Substitutions in a nanobody against an IDEAL domain-containing protein

The target was an IDEAL domain-containing protein from Bacillales: MKAKIQLTNNVQNQEIARKIKQSNQGKNNLLDISFEKDLSKIFFEGEYIWIPDKSWFSNDMLIEGYAKEDDDGYEIRPKDKGKTINLHLDAELVAELNEIRNHVMSKTQHDIILDLFKKGLDQYNKENR

The starting nanobody, numbered sequentially along its chain, was: QVQLQESGGGLVQSGGSLRLSCAASRNISSNFAVGWYRQAPGNQRELVASILSEDFISYVDSVKGRFTISRDIAENTVYLQMNSLNPEDTAVYYCKGVELGYDDNRGYWGKGTQVTVSS

Backbone model:
């Protein structure tokens, strides 16, 4: 259960790889580094991986995990046993969600929806314990 | 074109140490990755340690804590210090160098050096 990325091992990606390592060290996030058997790829693994520049998402970077966008970059989280569920919200629910977003301007829509889902699960569990 | 020459192999008793060298025929810059591989009889050649730079070193689990890879840029040489050797480490050890490019890489193999660990 670790986040993983891979980069092609070439001149262009060496500086990107160094900056990824440095940025994660600055967050006290220890990354494991390994290479493909033929040395053609670099792998990073960790509890999460911070990517400090959004422009580095390219065909040369492959991600094993869930990517969460932030203002300054991406946080790659482990592909735990979670899954993506697609929900259609009707206009009334969207309006209510937007009202909440107006009060919690520091959170993304994704974070607000997840917070609400967790609260609903907590309430359900209390009622059905 | 780069030529790689391994040295430092030999016969050693279990628990002993050896240092392998992989000397390159010309400058090995930061754009030159090196891997040490080993091949025991009847097995495929396996990567055991690799180095791109001082910050980018990797080992397989079976040698972690016992083997140390390092590079001397001034001598154009990569070393593999092997400590606490056991009979399962017996193999021919090869170095491979990969000269990194933008679109393709070029790989070079050494001829190998025999390491034999007696029980």
């Amino acid at each position: 259960m670790k986040a993983k990325i891979q980069l092609t091992n070439n001149v262009q990606n060496q500086e990107i790889a160094r900056k990824i390592k440095q940025s994660n060290q600055g967050k006290n996030n220890l990354l494991d580094i390994s290479f493909e058997k033929d040395l053609s790829k670099i792998f990073f693994e960790g509890e999460y991986i911070w990517i400090p520049d959004k422009s580095w998402f390219s065909n040369d970077m492959l991600i094993e995990g869930y990517a969460k966008e932030d203002d300054d970059g991406y946080e790659i989280r482990p592909k735990d046993k979670g899954k993506t569920i697609n929900l259609h919200l009707d206009a009334e629910l969207v309006a209510e969600l937007n009202e909440i977003r107006n009060h919690v301007m520091s959170k993304t829509q994704h974070d607000i929806i997840l917070d609400l889902f967790k609260k609903g699960l907590d309430q359900y569990n209390k009622e059905n314990r | 074109q780069v030529q790689l020459q391994e040295s430092g192999g030999g016969l050693v008793q279990s628990g002993g140490s050896l240092r392998l060298s992989c000397a390159a025929s010309r400058n090995i810059s930061s754009n030159f990755a090196v891997g040490w591989y080993r091949q025991a009889p009847g097995n495929q050649r396996e990567l055991v340690a690799s180095i791109l730079s001082e910050d980018f070193i990797s080992y397989v689990d079976s040698v972690k804590g016992r083997f140390t890879i390092s590079r001397d840029i001034a001598e154009n040489t990569v070393y593999l210090q092997m400590n606490s050797l056991n009979p399962e480490d017996t193999a021919v050890y090869y170095c491979k160098g990969v000269e990194l490019g933008y679109d393709d890489n070029r790989g070079y193999w050494g001829k190998g050096t025999q390491v034999t660990v007696s029980s």

All structures described here, and all gains, losses and neutral effects, are computational estimates rather than measurements.

The first variant carried F56L in CDR2, where the phenylalanine lay against target residues A17, R18, K21, I33 and F44. With this substitution, the target was predicted to find the nanobody a tighter partner. The leucine kept only A17 and R18, while binder L100 gained a contact with target N10. A smaller aliphatic group may have fitted the target helix more comfortably, although the contacts alone did not explain the gain. This variant became the template.

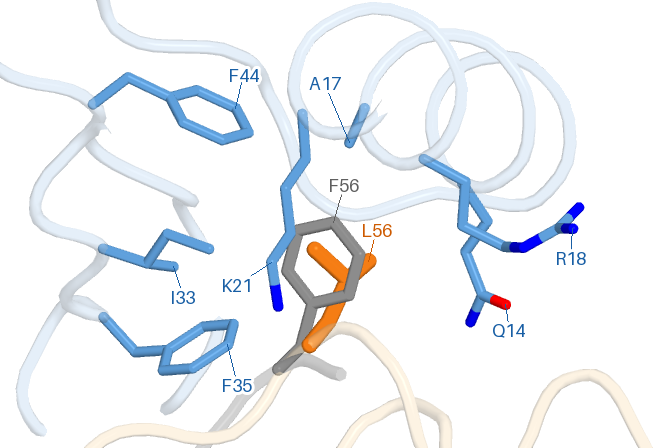
F56L near target A17, R18, K21, I33 and F44, with the old side chain gray, the new one orange and target residues blue. Throughout, dashed lines are the polar contacts of just the one model drawn; the text follows the consensus of the predictions, so the two can differ.

V98I lengthened a CDR3 side chain that rested on target L39. Predicted binding dropped. The isoleucine still met L39, and binder L52 gained a backbone hydrogen bond to target Q14, but binder L100 lost target N10. The extra carbon found no new partner and may have nudged the loop aside. V98 was retained.

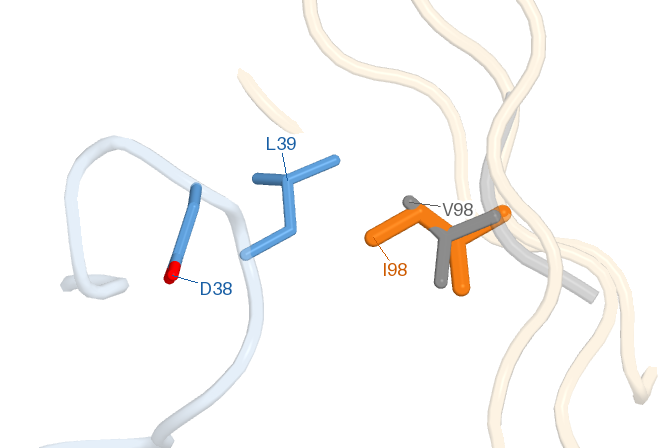
V98I beside target D38 and L39.

D55F replaced a CDR2 aspartate that formed a salt bridge with target R18 and a backbone hydrogen bond to target K21. Compared with the template, the variant showed a loss of computed affinity. The ring lay against R18 and the backbone bond survived, but packing was probably a poor exchange for the charge pair. Binder L100 also lost target N10, and binder G101 lost its backbone hydrogen bond with target V11.

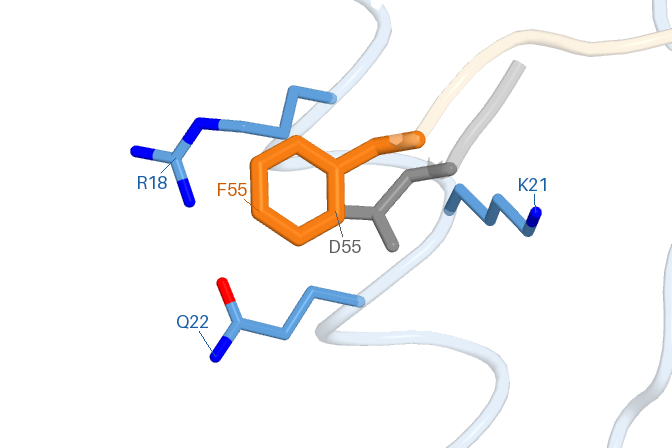
D55F with target R18, K21 and Q22.

L52N and L100N were introduced together. In CDR2, L52 touched target N9, Q14 and F35; in CDR3, L100 touched target N9, N10 and Q14. Modelled binding went down sharply, and the nanobody could no longer be placed reliably on the target. Burying two amides without suitable hydrogen-bond partners may have been costly, but neither substitution could be blamed individually.

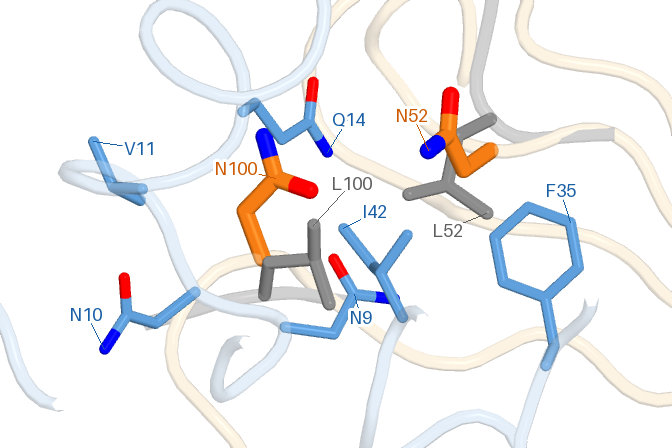
L52N and L100N laid onto the template's pose, near target N9, N10, Q14 and F35.

S58E altered a CDR2 serine that hydrogen-bonded to the backbone of target I33 and sat against target F35. The nanobody was expected to bind far worse, and no dependable arrangement of the complex emerged. A long, charged side chain probably could not be accommodated so close to the target strand and its aromatic ring. The serine stayed.

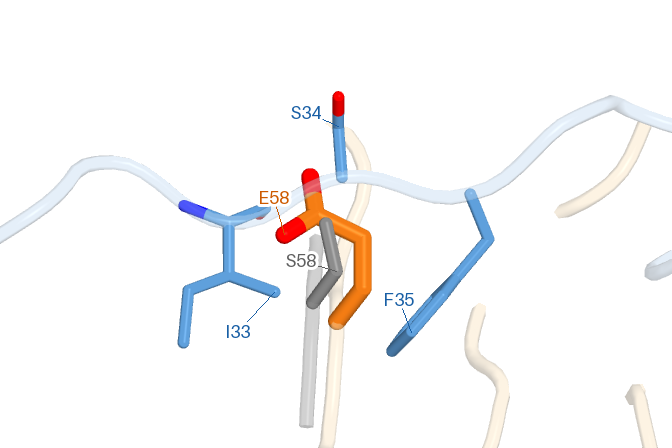
S58E beside target I33, S34 and F35.

The next variant combined L100Y and N105L in CDR3. L100 contacted target N9, N10 and Q14, and N105 hydrogen-bonded to the backbone of N9. The pair made the nanobody a looser partner in the prediction. The tyrosine only grazed target N9, N10, V11 and Q14, the new leucine made no lasting contact, and the backbone bond from binder G101 to V11 disappeared. Either the bulky ring or the missing amide could have unseated the loop.

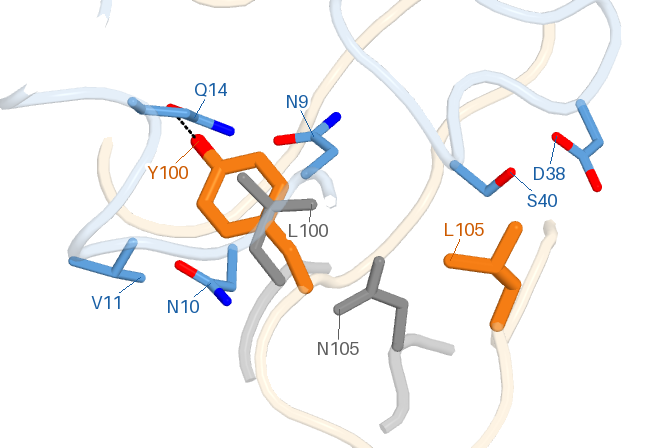
L100Y and N105L near target N9, N10, V11 and Q14.

L52V and L100V shortened the two leucines that shared target N9 and Q14, with L52 also reaching target F35 and L100 target N10. Predicted binding stayed about level. V52 kept Q14 and F35, while V100 lay against N9, N10 and target V11, and binder G101 lost its backbone bond. Smaller nonpolar groups were evidently tolerated as a pair, though opposing effects could have cancelled. The template was unchanged.

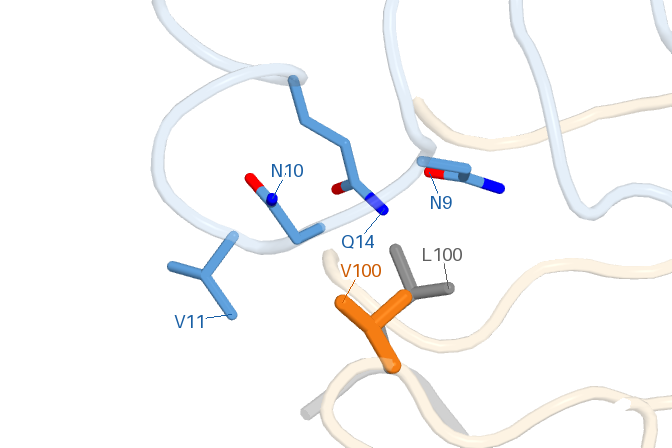
L100V with target N9, N10, V11 and Q14.

S50M was paired with K96N. S50 in CDR2 sat against target F35, whereas K96 in CDR3 only brushed target D38 and L39. Relative to the template, this variant showed a large loss of computed affinity, and its position on the target was uncertain. Methionine may have been too large for the space beside F35, and removing a positive charge near D38 may also have mattered.

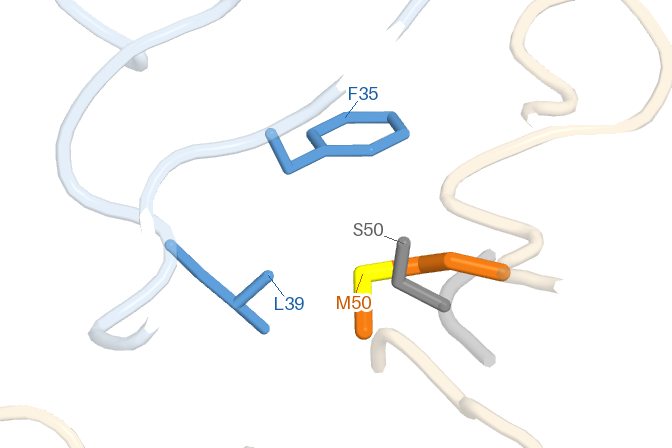
S50M beside target F35 and L39.

Y102I removed a CDR3 ring that covered target V11 and Q12. Modelled binding went down. The isoleucine held no stable contact, binder L100 lost target N10, and the bond between binder G101 and V11 was broken. The broad tyrosine probably reached a surface that the shorter, branched group could not, thereby steadying the neighbouring backbone.

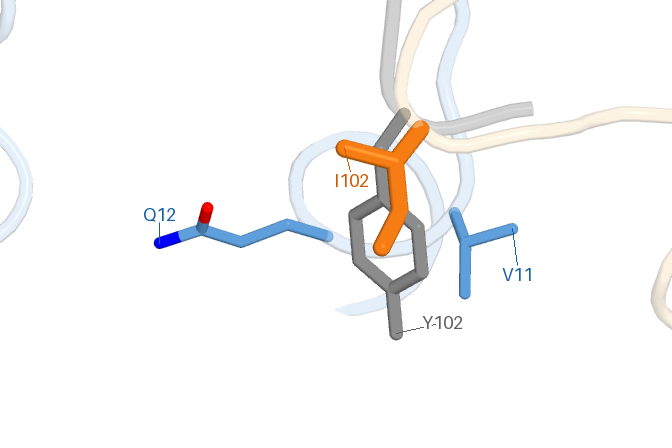
Y102I near target V11 and Q12.

L100I changed only the branching of the side chain that met target N9, N10 and Q14. The nanobody was expected to bind worse. The isoleucine exchanged Q14 for target V11, while binder G101 and Y102 both lost their contacts with V11. Because the valine variant had also lost the G101 bond without a net penalty, displacement of Y102 may have been the more telling difference.

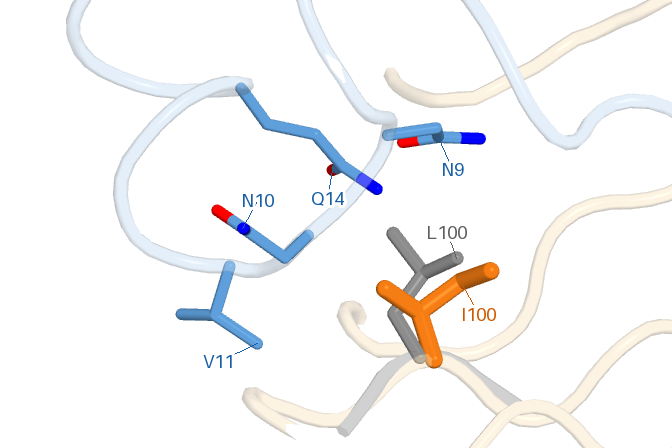
L100I with target N9, N10, V11 and Q14.

N31E and D55E placed glutamates in CDR1 and CDR2. N31 rested on target V11, and D55 paired with target R18 and bonded through its backbone to target K21. The target was predicted to find this variant a looser partner. E31 still touched V11. E55 kept the K21 bond and added one to target Q22, but merely packed against R18. Binder G101 and Y102 also lost V11. Preserving the negative charge thus did not preserve the salt bridge, though the penalty could have come from either substitution.

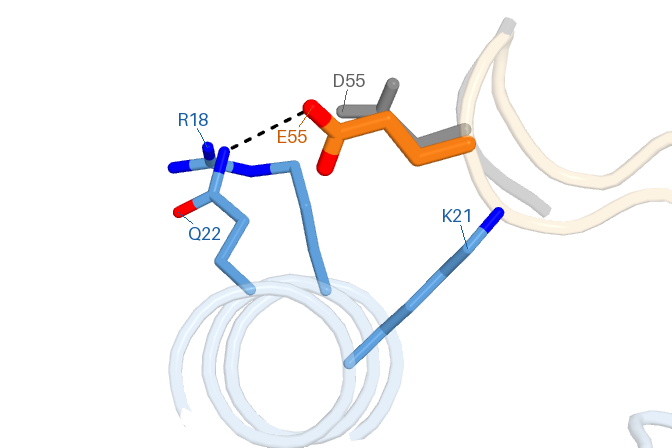
D55E with target R18, K21 and Q22.

A33Q and L52A enlarged one side chain and trimmed another. A33 in CDR1 scarcely reached target N9 and L39, while L52 lay against target N9, Q14 and F35. Predicted binding rose substantially. Q33 hydrogen-bonded to N9 and Q14 and packed against F35 and L39, whereas A52 only skimmed Q14. Binder D55 gained contact with target Q22, although binder S58 lost its bond to target I33 and binder L100 lost target N10. The alanine plausibly made room for a glutamine that satisfied two target amides as well as covering nonpolar surface. Neither substitution was tested alone, and both were carried into the new template.

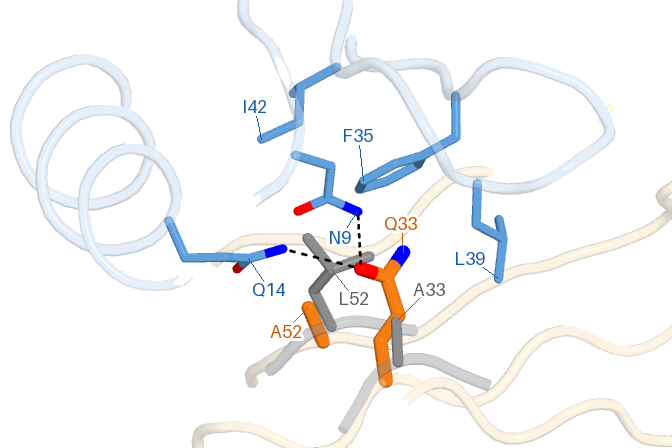
A33Q and L52A among target N9, Q14, F35 and L39.

N31Y replaced the CDR1 asparagine lying against target V11. Compared with the new template, computed affinity was essentially unchanged. The tyrosine kept V11 and added a hydrogen bond to target E15. Such a bond, if exposed, may offer little over the bonds to water that it replaces. The substitution was not kept.

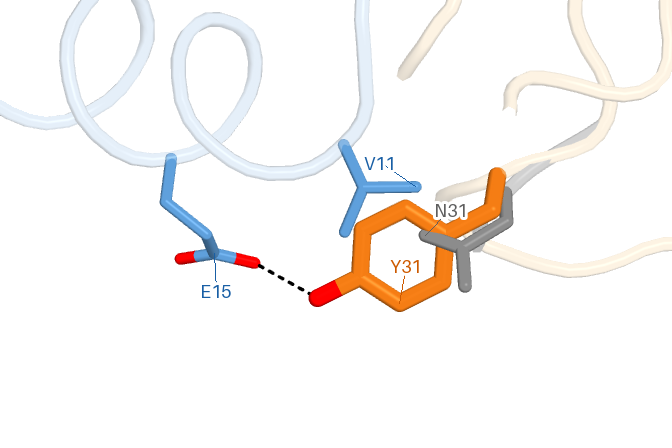
N31Y with target V11 and E15.

G35Q and S50N enlarged two small binder residues. G35 in CDR1 made only glancing contact with target L39, and S50 lay against target F35. Modelled binding went down steeply, leaving no trustworthy placement of the nanobody. Both amides may have crowded this hydrophobic patch. The result agreed with the earlier methionine variant in suggesting little room at position 50, although each included a second substitution.

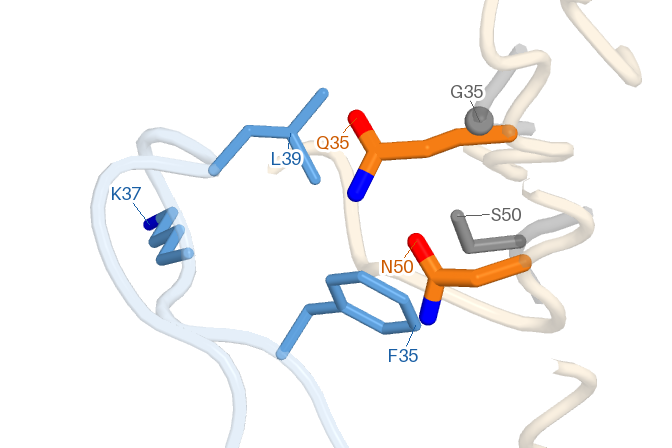
S50N and G35Q near target F35, K37 and L39.

S30N in CDR1 and D103N in CDR3 changed residues that had no consistent contact with the target. The nanobody was expected to bind about as well as before. Neither asparagine engaged the target, though binder D55 picked up packing against target R18. Both positions probably faced solvent, where modest polar exchanges matter little. The template was retained.

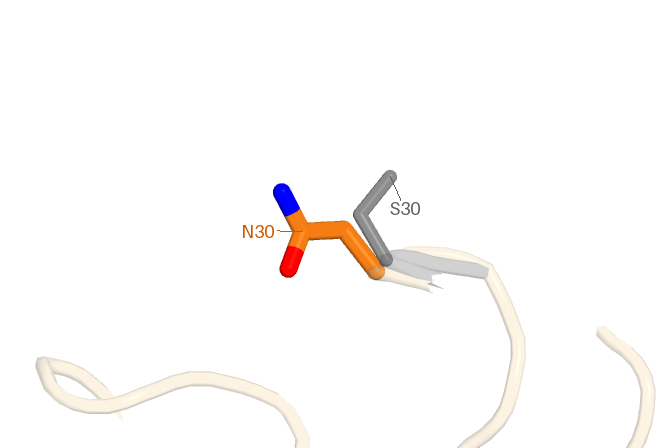
S30N, with no target residue close enough to be drawn.

L56A was combined with Y102F. L56 contacted target A17 and R18, and Y102 covered target V11. The prediction was for a much looser partner, with no well-defined bound arrangement. Alanine probably left too little side chain against the helix, so the earlier benefit of leucine did not mean that smaller was always better. Loss of the tyrosine hydroxyl could also have contributed.

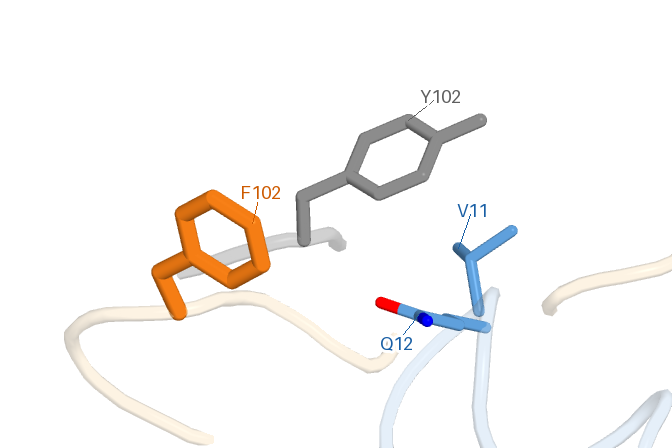
Y102F laid onto the template's pose, near target V11 and Q12.

The best design overall carried A33Q, L52A and F56L. It was predicted to bind far better than the starting nanobody, with a confidently modelled interface. Its sequence was: QVQLQESGGGLVQSGGSLRLSCAASRNISSNFQVGWYRQAPGNQRELVASIASEDLISYVDSVKGRFTISRDIAENTVYLQMNSLNPEDTAVYYCKGVELGYDDNRGYWGKGTQVTVSS

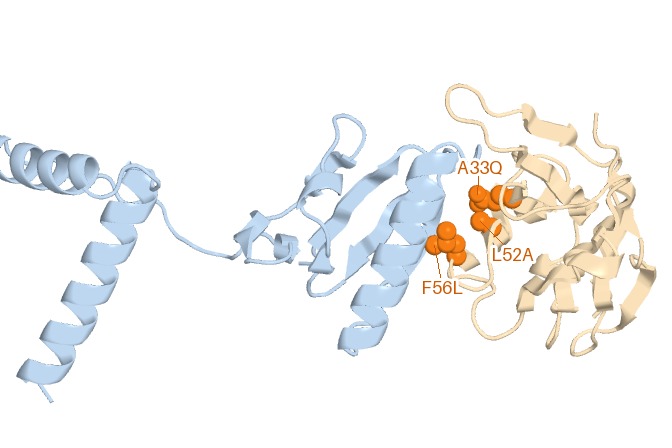
The final complex, with the target pale blue, the binder pale orange and side chains that differ from the start as orange spheres.

For this target, the predictions favored glutamine at binder position 33, together with alanine at 52, to bond with target N9 and Q14 and cover target F35 and L39. Around that hydrophobic pair they favored compact binder residues: G35, S50, S58 and V98. Against the target helix they favored leucine at 56 and aspartate at 55, which in the best design bonded to target K21 and Q22. Along target N9 to Q14, the preferred CDR3 combined L100 for packing, Y102 over target V11, and G101 and N105 for hydrogen bonds to the target backbone. Binder Y37, R45 and K96 also bonded to the target loop at K37 and D38, and binder L47 met target L39, although these framework residues were never varied and K96 changed only in a pair.

The predictions argued against long or charged side chains crowding target F35, against paired asparagines at binder positions 52 and 100, and against substitutions that pulled CDR3 away from target V11. The changes tried at binder positions 30, 31 and 103 offered no predicted advantage.